Designing a minibinder for a CesT family chaperone

How can one small protein complement a surface that mixes greasy side chains, charged groups and backbone available for hydrogen bonding? That is the problem posed by this site, spread over helices, strands and loops of a CesT family type III secretion system chaperone from Ottowia thiooxydans. All structures and binding effects here are inferred by computation, not observed.

Target sequence: MKPAILADHPGFQRLVDSLGCPLVLSTPRSFDLVFEGGLPVTVSLHPNDLEVAIDVWCYDAAPHKAQVRRNIVKSLLMLNHAALTEQAVRIGMDSRGLILLHGSQVLEGLQGTSFLNWLTQLVEQGRRIRTLLNTYEEEPDSQTRAAHPRGALLH

Starting 66-residue binder: SIEEKLKEKGFDPELVEETIEVLKELAKEKNLKLRIIFDDNELKIEDSKYKISYGLFFPDKYELEE

Structure prediction before any mutation:
């Protein structure tokens, strides 16, 4: 299938071309990448046609019990506060329980090396988030006792 | 309302309610007077005393993908 929308947006097409690798388009306005370390990345053209967004998919919280997911959400809120001193970077979660790192920038002037540097930085930050959240899997009981007096009585 | 805006965007109401409950719990633990805001796909609380916010981003587009 030929992506006609990419052909209709020279700035986004130029960005895609700057990567120099085969891409799999997930929609006419987005494509996916897999970086070393197994982090999926989605790059999207914002509906306003002026911005590009990067989503780094860091962690799947869906397998956890509800109380563990609540503890993860609380930790993400605390972590996101620390990261908010760096503009345009946000930690999020979708309805499936997938945790992501989101950044966006104006597409004009974002070309070549500057895009690749930005993408690399976000992927590296995403890896750090995944590493942190994997620690929750390794210490579920200690997190429960530290966060709530008797909230996780059952395990 | 925040819930009405999130339903318009197709977000999962249970995820939003869970996040709001955690935000309220966090506000109590920190003993902060906080204001809940939904802005630019981010649900957050702000503490004007410390000029601090805690938040979570909810992506616009998600669909059942398997």
């Amino acid at each position: 299938m030929k992506p006609a929308i990419l052909a209709d947006h020279p700035g986004f097409q130029r960005l895609v071309d700057s990567l120099g690798c085969p891409l799999v388009l997930s929609t006419p306005r987005s494509f996916d990448l897999v970086f070393e370390g197994g982090l999926p990345v989605t790059v999207s053209l914002h509906p306003n046609d002026l911005e590009v967004a990067i989503d780094v998919w860091c962690y799947d919280a869906a397998p956890h019990k509800a109380q563990v997911r609540r503890n993860i959400v609380k930790s993400l809120l605390m972590l996101n506060h620390a990261a908010l001193t760096e503009q345009a970077v946000r930690i999020g979660m979708d309805s499936r329980g997938l945790i992501l790192l989101h950044g966006s920038q104006v597409l004009e002037g974002l070309q070549g090396t500057s895009f690749l540097n930005w993408l690399t930085q976000l992927v590296e930050q995403g890896r750090r988030i995944r590493t942190l959240l994997n620690t929750y899997e390794e210490e579920p009981d200690s997190q429960t006792r530290a966060a709530h007096p008797r909230g996780a009585l059952l395990h | 309302s925040i819930e009405e805006k999130l339903k318009e965007k197709g977000f999962d109401p249970e995820l939003v309610e869970e996040t709001i409950e955690v935000l309220k719990e966090l506000a109590k633990e920190k003993n902060l007077k906080l204001r809940i805001i939904f802005d630019d796909n981010e649900l957050k609380i702000e503490d004007s005393k410390y000029k601090i916010s805690y938040g979570l981003f909810f992506p616009d587009k998600y669909e059942l993908e398997e």

Each variant is made from, and compared with, the incumbent, the best design so far. Target residues are labelled as such; all others are the binder's.

1. Problem: What is the expected affinity change for Leu26Tyr + Lys30Glu + Leu56Ala? Solution: A decrease, so the starting design stays. Originally, helix residues Leu26 and Lys30 touch target Leu77 and Met78 respectively, while strand residue Leu56 nestles against target Leu76, Ile91, Gly92 and Met93. The variant has no reliable placement. Alanine may underfill that hydrophobic patch, but no substitution is isolated.

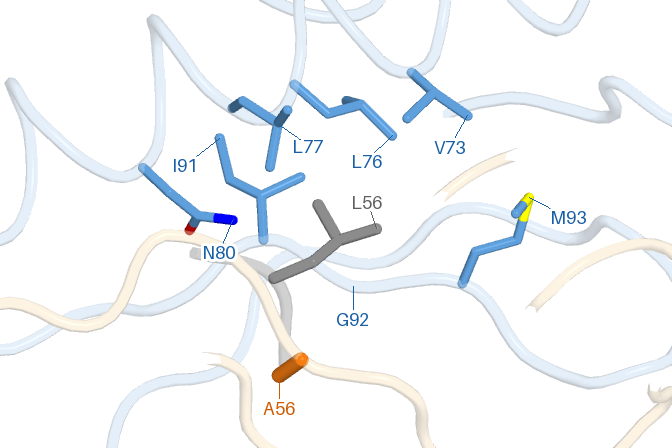
Leu56Ala near target Leu76, Ile91 and Met93, with the old side chain gray, the new one orange and target residues blue. The close-ups each come from a single predicted structure, whose polar contacts are dashed; the text follows the consensus of the predictions, so the two can differ.

2. Problem: In predicted binding, is Lys30Arg + Phe57Trp an improvement or a regression? Solution: Neither; it performs about on par, and the incumbent stays. On the strand, tryptophan keeps phenylalanine's packing against target Arg90, Gly92, Leu100 and His102, and its backbone hydrogen bonds with target Ile91 and Met93. Arg30 only grazes target Met78, while Leu64 gains contact with target Trp57. A larger aromatic appears tolerated.

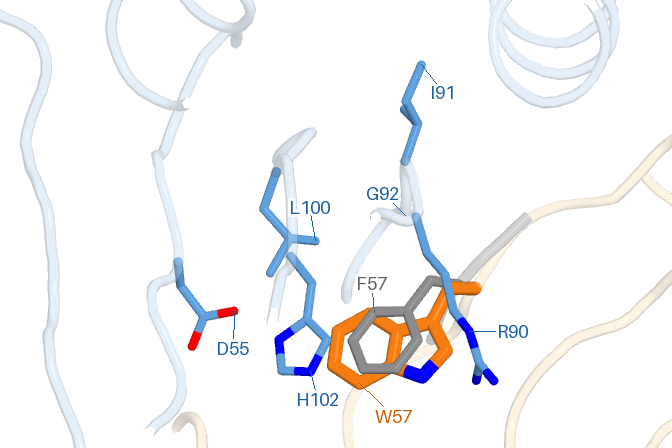
Phe57Trp beside target Arg90, Leu100 and His102.

3. Problem: Does Pro59Lys + Glu66Asn leave predicted binding intact? Solution: Yes, and it improves it; both are carried forward. Loop residue Pro59 rests against target Met93, Asp94 and Leu100. Lys59 keeps the latter two contacts, forms a salt bridge with target Asp55 and hydrogen-bonds to target Met93, backbone to backbone. Lysine's charge and backbone NH, both absent in proline, plausibly help. Position 66 makes no lasting contact either way, though a contribution cannot be excluded.

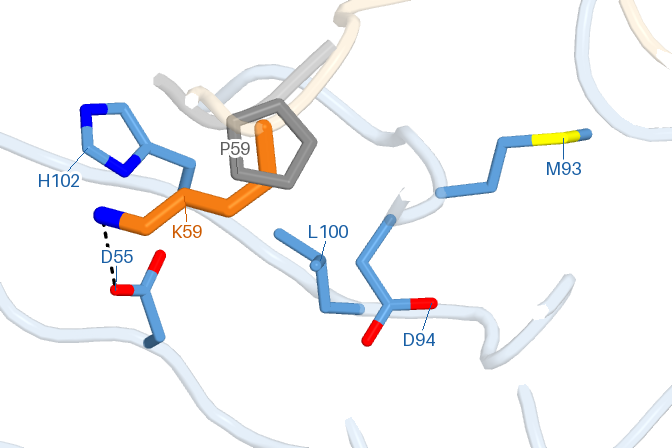
Pro59Lys with target Asp55, Met93, Asp94 and Leu100.

4. Problem: Suppose Ile52Thr + Tyr54Asp is introduced. What happens to predicted binding? Solution: It decreases sharply. In the incumbent, loop residue Ile52 brushes target His81, and strand residue Tyr54 lies against target Met78 and His81. No dependable complex emerges for the variant, perhaps because smaller, more polar side chains cover this surface poorly.

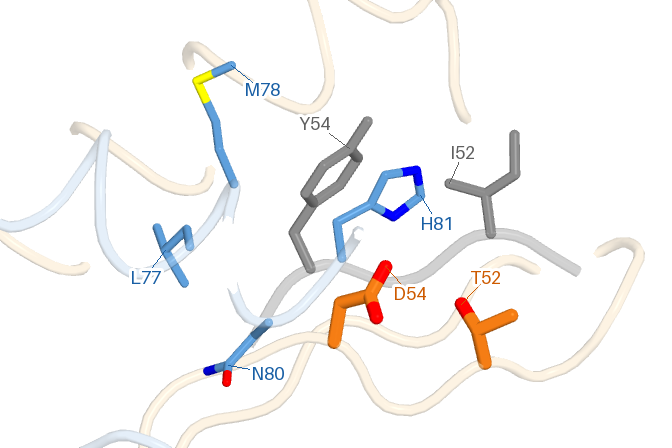
Ile52Thr + Tyr54Asp near target Met78 and His81.

5. Problem: What is the expected affinity change for Glu21Lys + Leu56Ala? Solution: A large decrease. Helix residue Glu21 has no steady partner, whereas Leu56 touches target Leu76 and Gly92. The variant cannot be placed with confidence. A second setback involving Leu56Ala suggests that leucine's bulk matters.

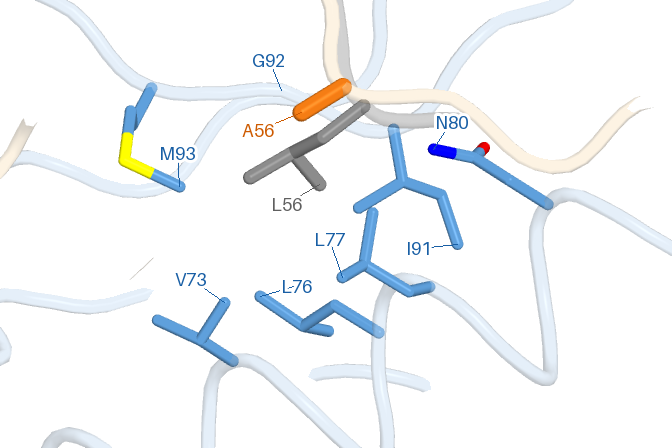
Leu56Ala among target Leu76, Leu77 and Gly92.

6. Problem: Is Glu21Arg + Phe57Val + Glu65Asp a predicted improvement or a regression? Solution: A severe regression. Of the replaced residues, only Phe57 steadily engages the target, and the variant's position is uncertain. Valine may be too short to reach target Leu100 and His102 as phenylalanine and tryptophan do, although the other substitutions could contribute.

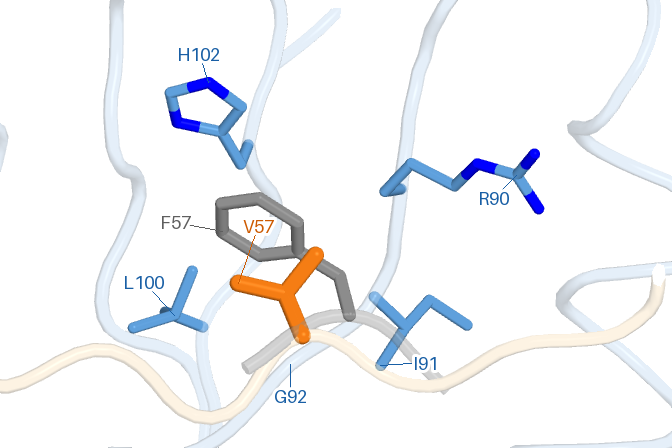
Phe57Val beside target Gly92, Leu100 and His102.

7. Problem: Does Val22Gly + Leu56Gln leave modelled binding intact? Solution: No, it greatly impairs it. Helix residue Val22 normally fits against target Arg70, Val73, Lys74 and Leu77. Glycine removes that side chain and tends to loosen helices, while glutamine brings a polar amide toward target Leu76. Either could explain why no convincing complex appears.

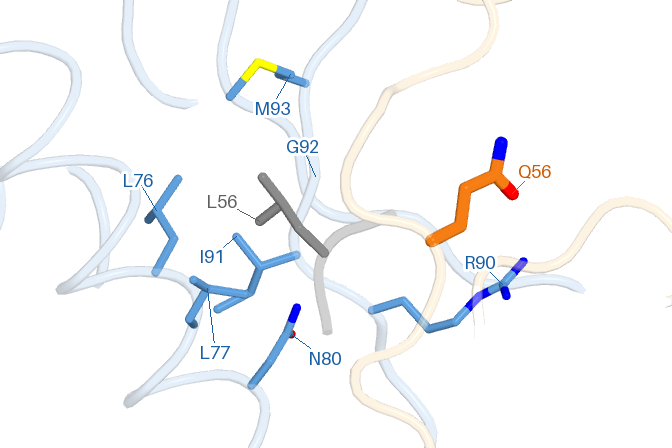
Leu56Gln, overlaid on the earlier design's pose, near target Leu76, Ile91 and Gly92.

8. Problem: If Glu29Asp + Glu63Asp is introduced, what happens to predicted binding? Solution: It decreases. Helix position 29 keeps its salt bridge with target Lys74, loop position 63 loses faint contacts with target Thr27 and Ser44, and Asp40 loses a backbone hydrogen bond to target Arg90. Charge is conserved, so shorter reach may matter, but the contacts single out neither substitution.

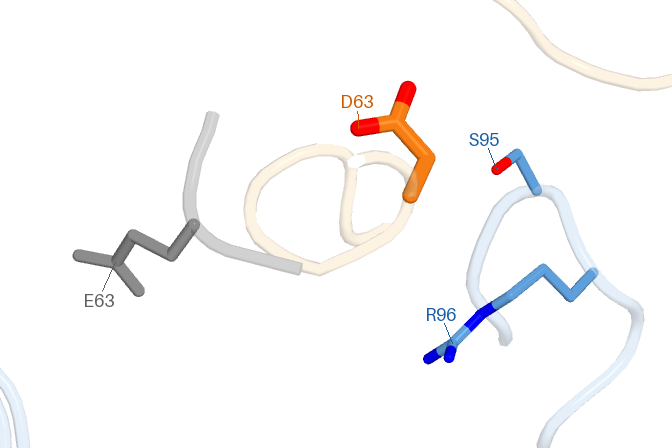
Glu63Asp, with the old binder overlaid on the new pose and target Ser95 and Arg96 drawn.

9. Problem: What is the expected affinity change for Phe11Trp + Leu56Ala? Solution: A large decrease. Loop residue Phe11 ordinarily leans on target Asp94 and Ser95; the variant's contacts cannot be assigned reliably. Tryptophan might crowd that loop, but the recurring loss of Leu56 is the stronger suspect.

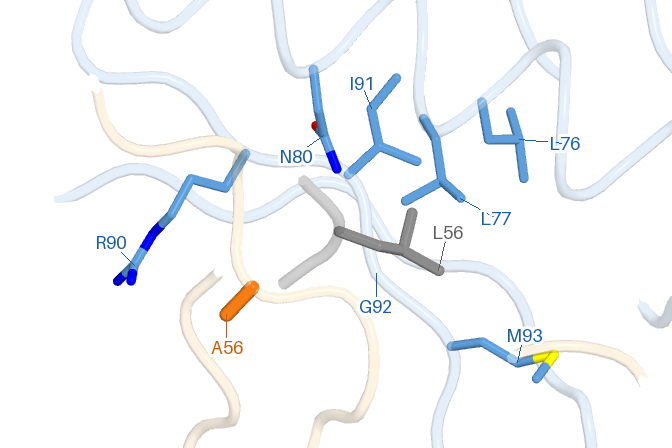
Leu56Ala with target Leu76, Ile91 and Gly92.

10. Problem: In predicted binding, is Glu18Asp + Phe57Tyr an improvement or a regression? Solution: An improvement, and the new incumbent. Helix residue Glu18 forms a salt bridge with target Arg69 and touches target Arg70; Asp18 bridges to both. Tyr57 preserves phenylalanine's packing and backbone bonds, and Leu15 gains contact with target Gly97. Better charge pairing is plausible, though the two effects are not separated.

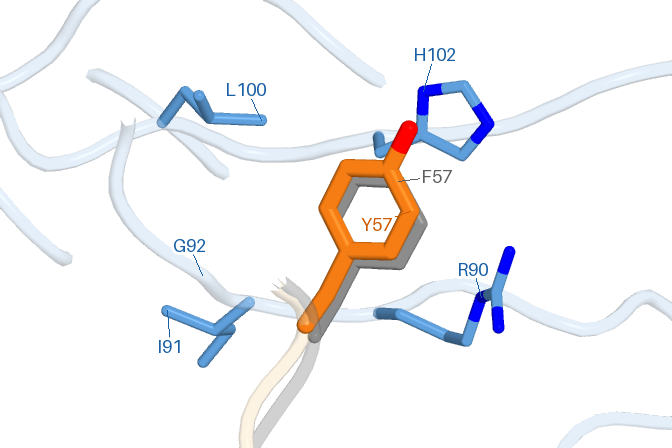
Phe57Tyr beside target Arg90, Leu100 and His102.

11. Problem: Does Asp18Asn + Glu29Asp leave computed binding intact? Solution: No, it impairs it badly, leaving no trustworthy bound structure. Asparagine resembles aspartate in size but lacks the charge that pairs with target Arg69 and Arg70. That probably hurts, although Glu29Asp, facing target Lys74, also features in an earlier setback.

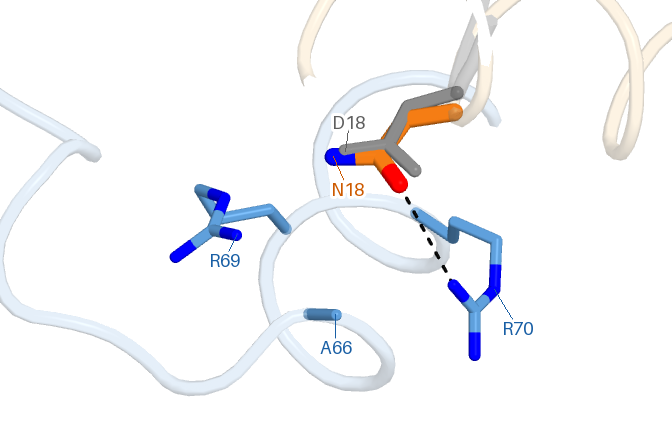
Asp18Asn near target Ala66, Arg69 and Arg70.

12. Problem: Suppose Thr19Val + Ile52Val + Phe58Met is introduced. What happens to predicted binding? Solution: It increases, and all three are kept. Val52 settles against target His81, which isoleucine only brushes. Helix position 19 trades packing against target Val73 for a light touch on target Met93, and strand position 58 loosens its contact with that methionine. Elsewhere, Phe11 reaches target Met93 and Glu17 pairs with target Arg70, while Leu23 and Leu26 leave target Leu77. These mixed changes offer no single explanation.

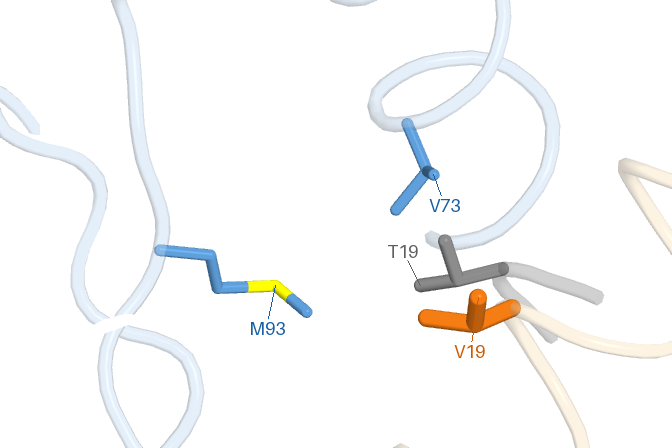
Thr19Val with target Val73 and Met93.

13. Problem: What is the expected affinity change for Asp18Arg + Leu26Gly + Glu42Ser? Solution: A large decrease, with no dependable placement. In the incumbent, Asp18 pairs with target Arg69 and Arg70, Leu26 touches target Lys74, and strand residue Glu42 pairs with target Arg90. Charge repulsion, a loosened helix and lost salt bridges could all contribute.

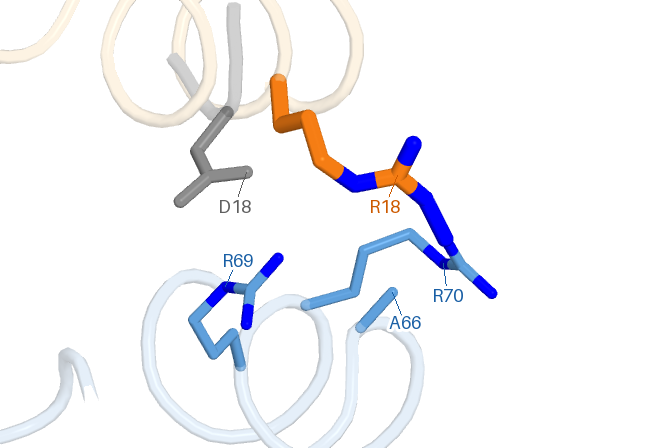
Asp18Arg near target Arg69 and Arg70.

14. Problem: Is Glu29Arg + Leu56Lys + Lys59Asp a predicted improvement or a regression? Solution: A major regression, and the bound arrangement is uncertain. Charges are reversed at the salt bridges with target Lys74 and Asp55, and lysine replaces a leucine surrounded by target Leu76, Leu77, Ile91 and Gly92. Each looks like a chemical mismatch.

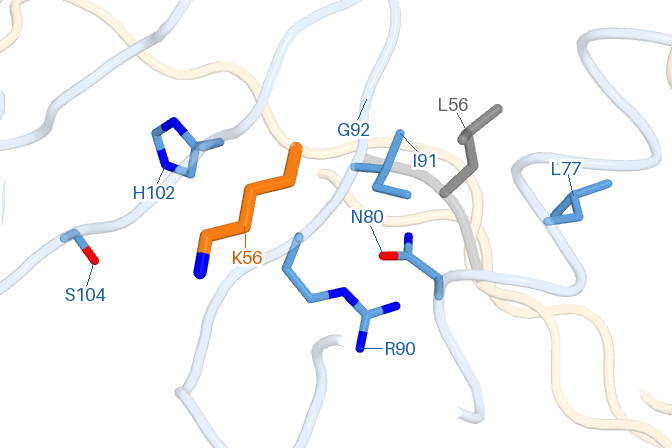
Leu56Lys, overlaid on the earlier design's pose, near target Leu77, Ile91 and Gly92.

15. Problem: Does Phe11His + Glu42Pro leave predicted binding intact? Solution: No, it impairs it severely. Phe11 spans target Met93, Asp94 and Ser95, but the more polar histidine retains only the serine. Pro42 loses the salt bridge with target Arg90 and may distort its own strand. Helix contacts also shift, so the cause may be shared.

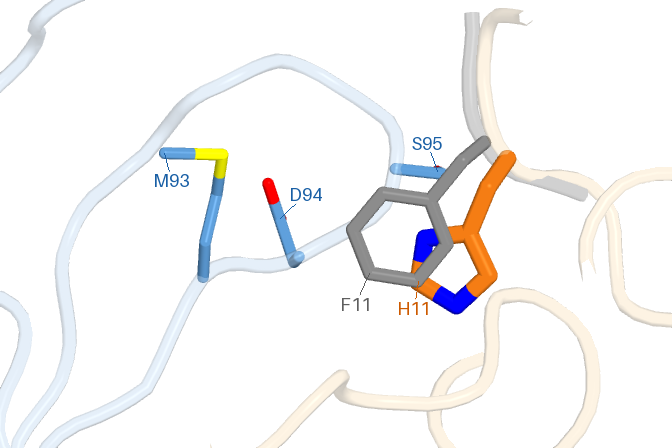
Phe11His beside target Met93, Asp94 and Ser95.

16. Problem: If Leu26Ile + Glu63Asp is introduced, what happens to predicted binding? Solution: It increases, and this variant becomes the incumbent. Leu26 touches only target Lys74, whereas Ile26 also reaches target Leu77 and Met78. Glu14 gains a salt bridge with target Arg69, though Ile45, Gly55 and Leu56 lose contact with target Leu77. Position 63 has no steady partner before or after, so a better fit from isoleucine's branching is the likelier, but unproven, explanation.

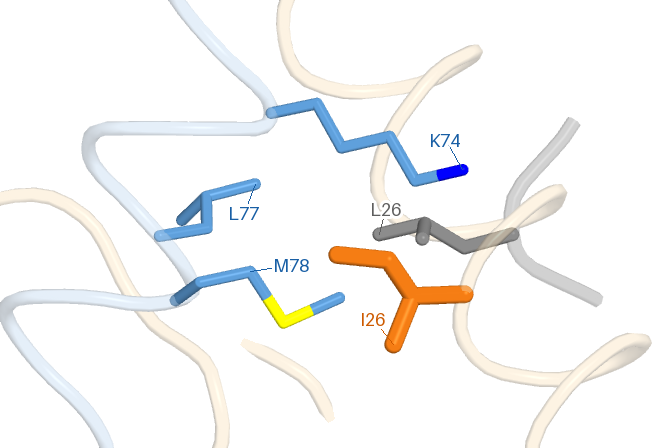
Leu26Ile with target Lys74, Leu77 and Met78.

17. Problem: What is the expected affinity change for Asp12Lys + Glu65Leu? Solution: A decrease. Both sit in loops: position 12 still grazes target Ser95, and position 65 still lacks a steady partner. These contacts explain little, although Glu14 loses its salt bridge with target Arg69.

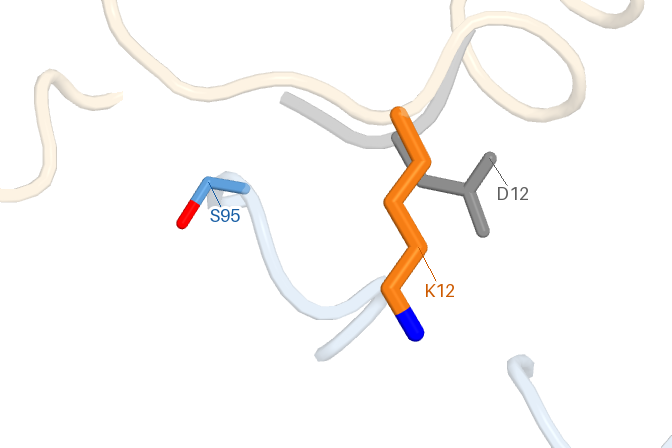
Asp12Lys beside target Ser95.

18. Problem: In predicted binding, is Glu17Gln + Gly55Lys an improvement or a regression? Solution: A regression. On the helix, neutral Gln17 loses the salt bridge with target Arg70, and Glu21 also leaves that arginine. Strand position 55 keeps its backbone hydrogen bond to target Asn80. The lost charge pairing may outweigh new contacts from Asp40 and Tyr57 to target Arg90, though lysine could carry its own cost.

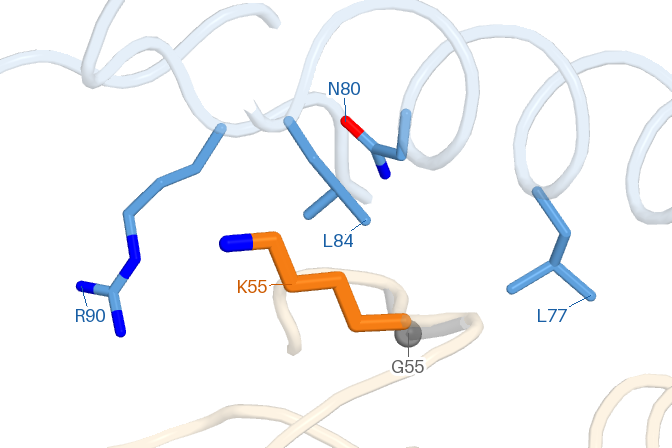
Gly55Lys near target Asn80, Leu84 and Arg90.

The best design is variant 16, with a confidently modelled interface and far better predicted binding than the start. It carries Glu18Asp + Thr19Val + Leu26Ile + Ile52Val + Phe57Tyr + Phe58Met + Pro59Lys + Glu63Asp + Glu66Asn.

Final sequence: SIEEKLKEKGFDPELVEDVIEVLKEIAKEKNLKLRIIFDDNELKIEDSKYKVSYGLYMKDKYDLEN

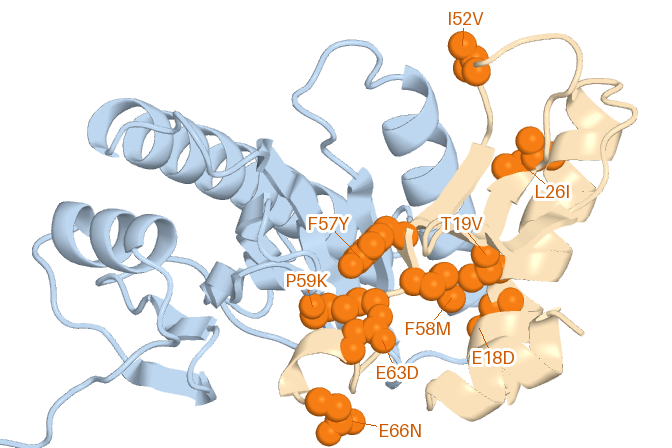
The final complex, with the target pale blue, the binder pale orange and side chains that differ from the start as orange spheres.

For this target, the predictions favor a binder strand that hydrogen-bonds to the backbone of target Ile91 and Met93, with leucine at 56 and an aromatic at 57. On either side, they favor Lys59 opposite target Asp55, and Val52 and Tyr54 against target His81. On the helix, they favor hydrophobic Val22 and Ile26 over target Leu77, flanked by acids at 14, 17, 18 and 29 facing target Arg69, Arg70 and Lys74. Phe11 on target Met93 and Glu42 beside target Arg90 extend the interface. The predictions disfavor small or polar residues at 56, losing the rings at 54 or 57, neutralizing or reversing paired charges, and putting glycine in the helix or proline at 42. Because every variant combines substitutions, each single-position preference remains an inference.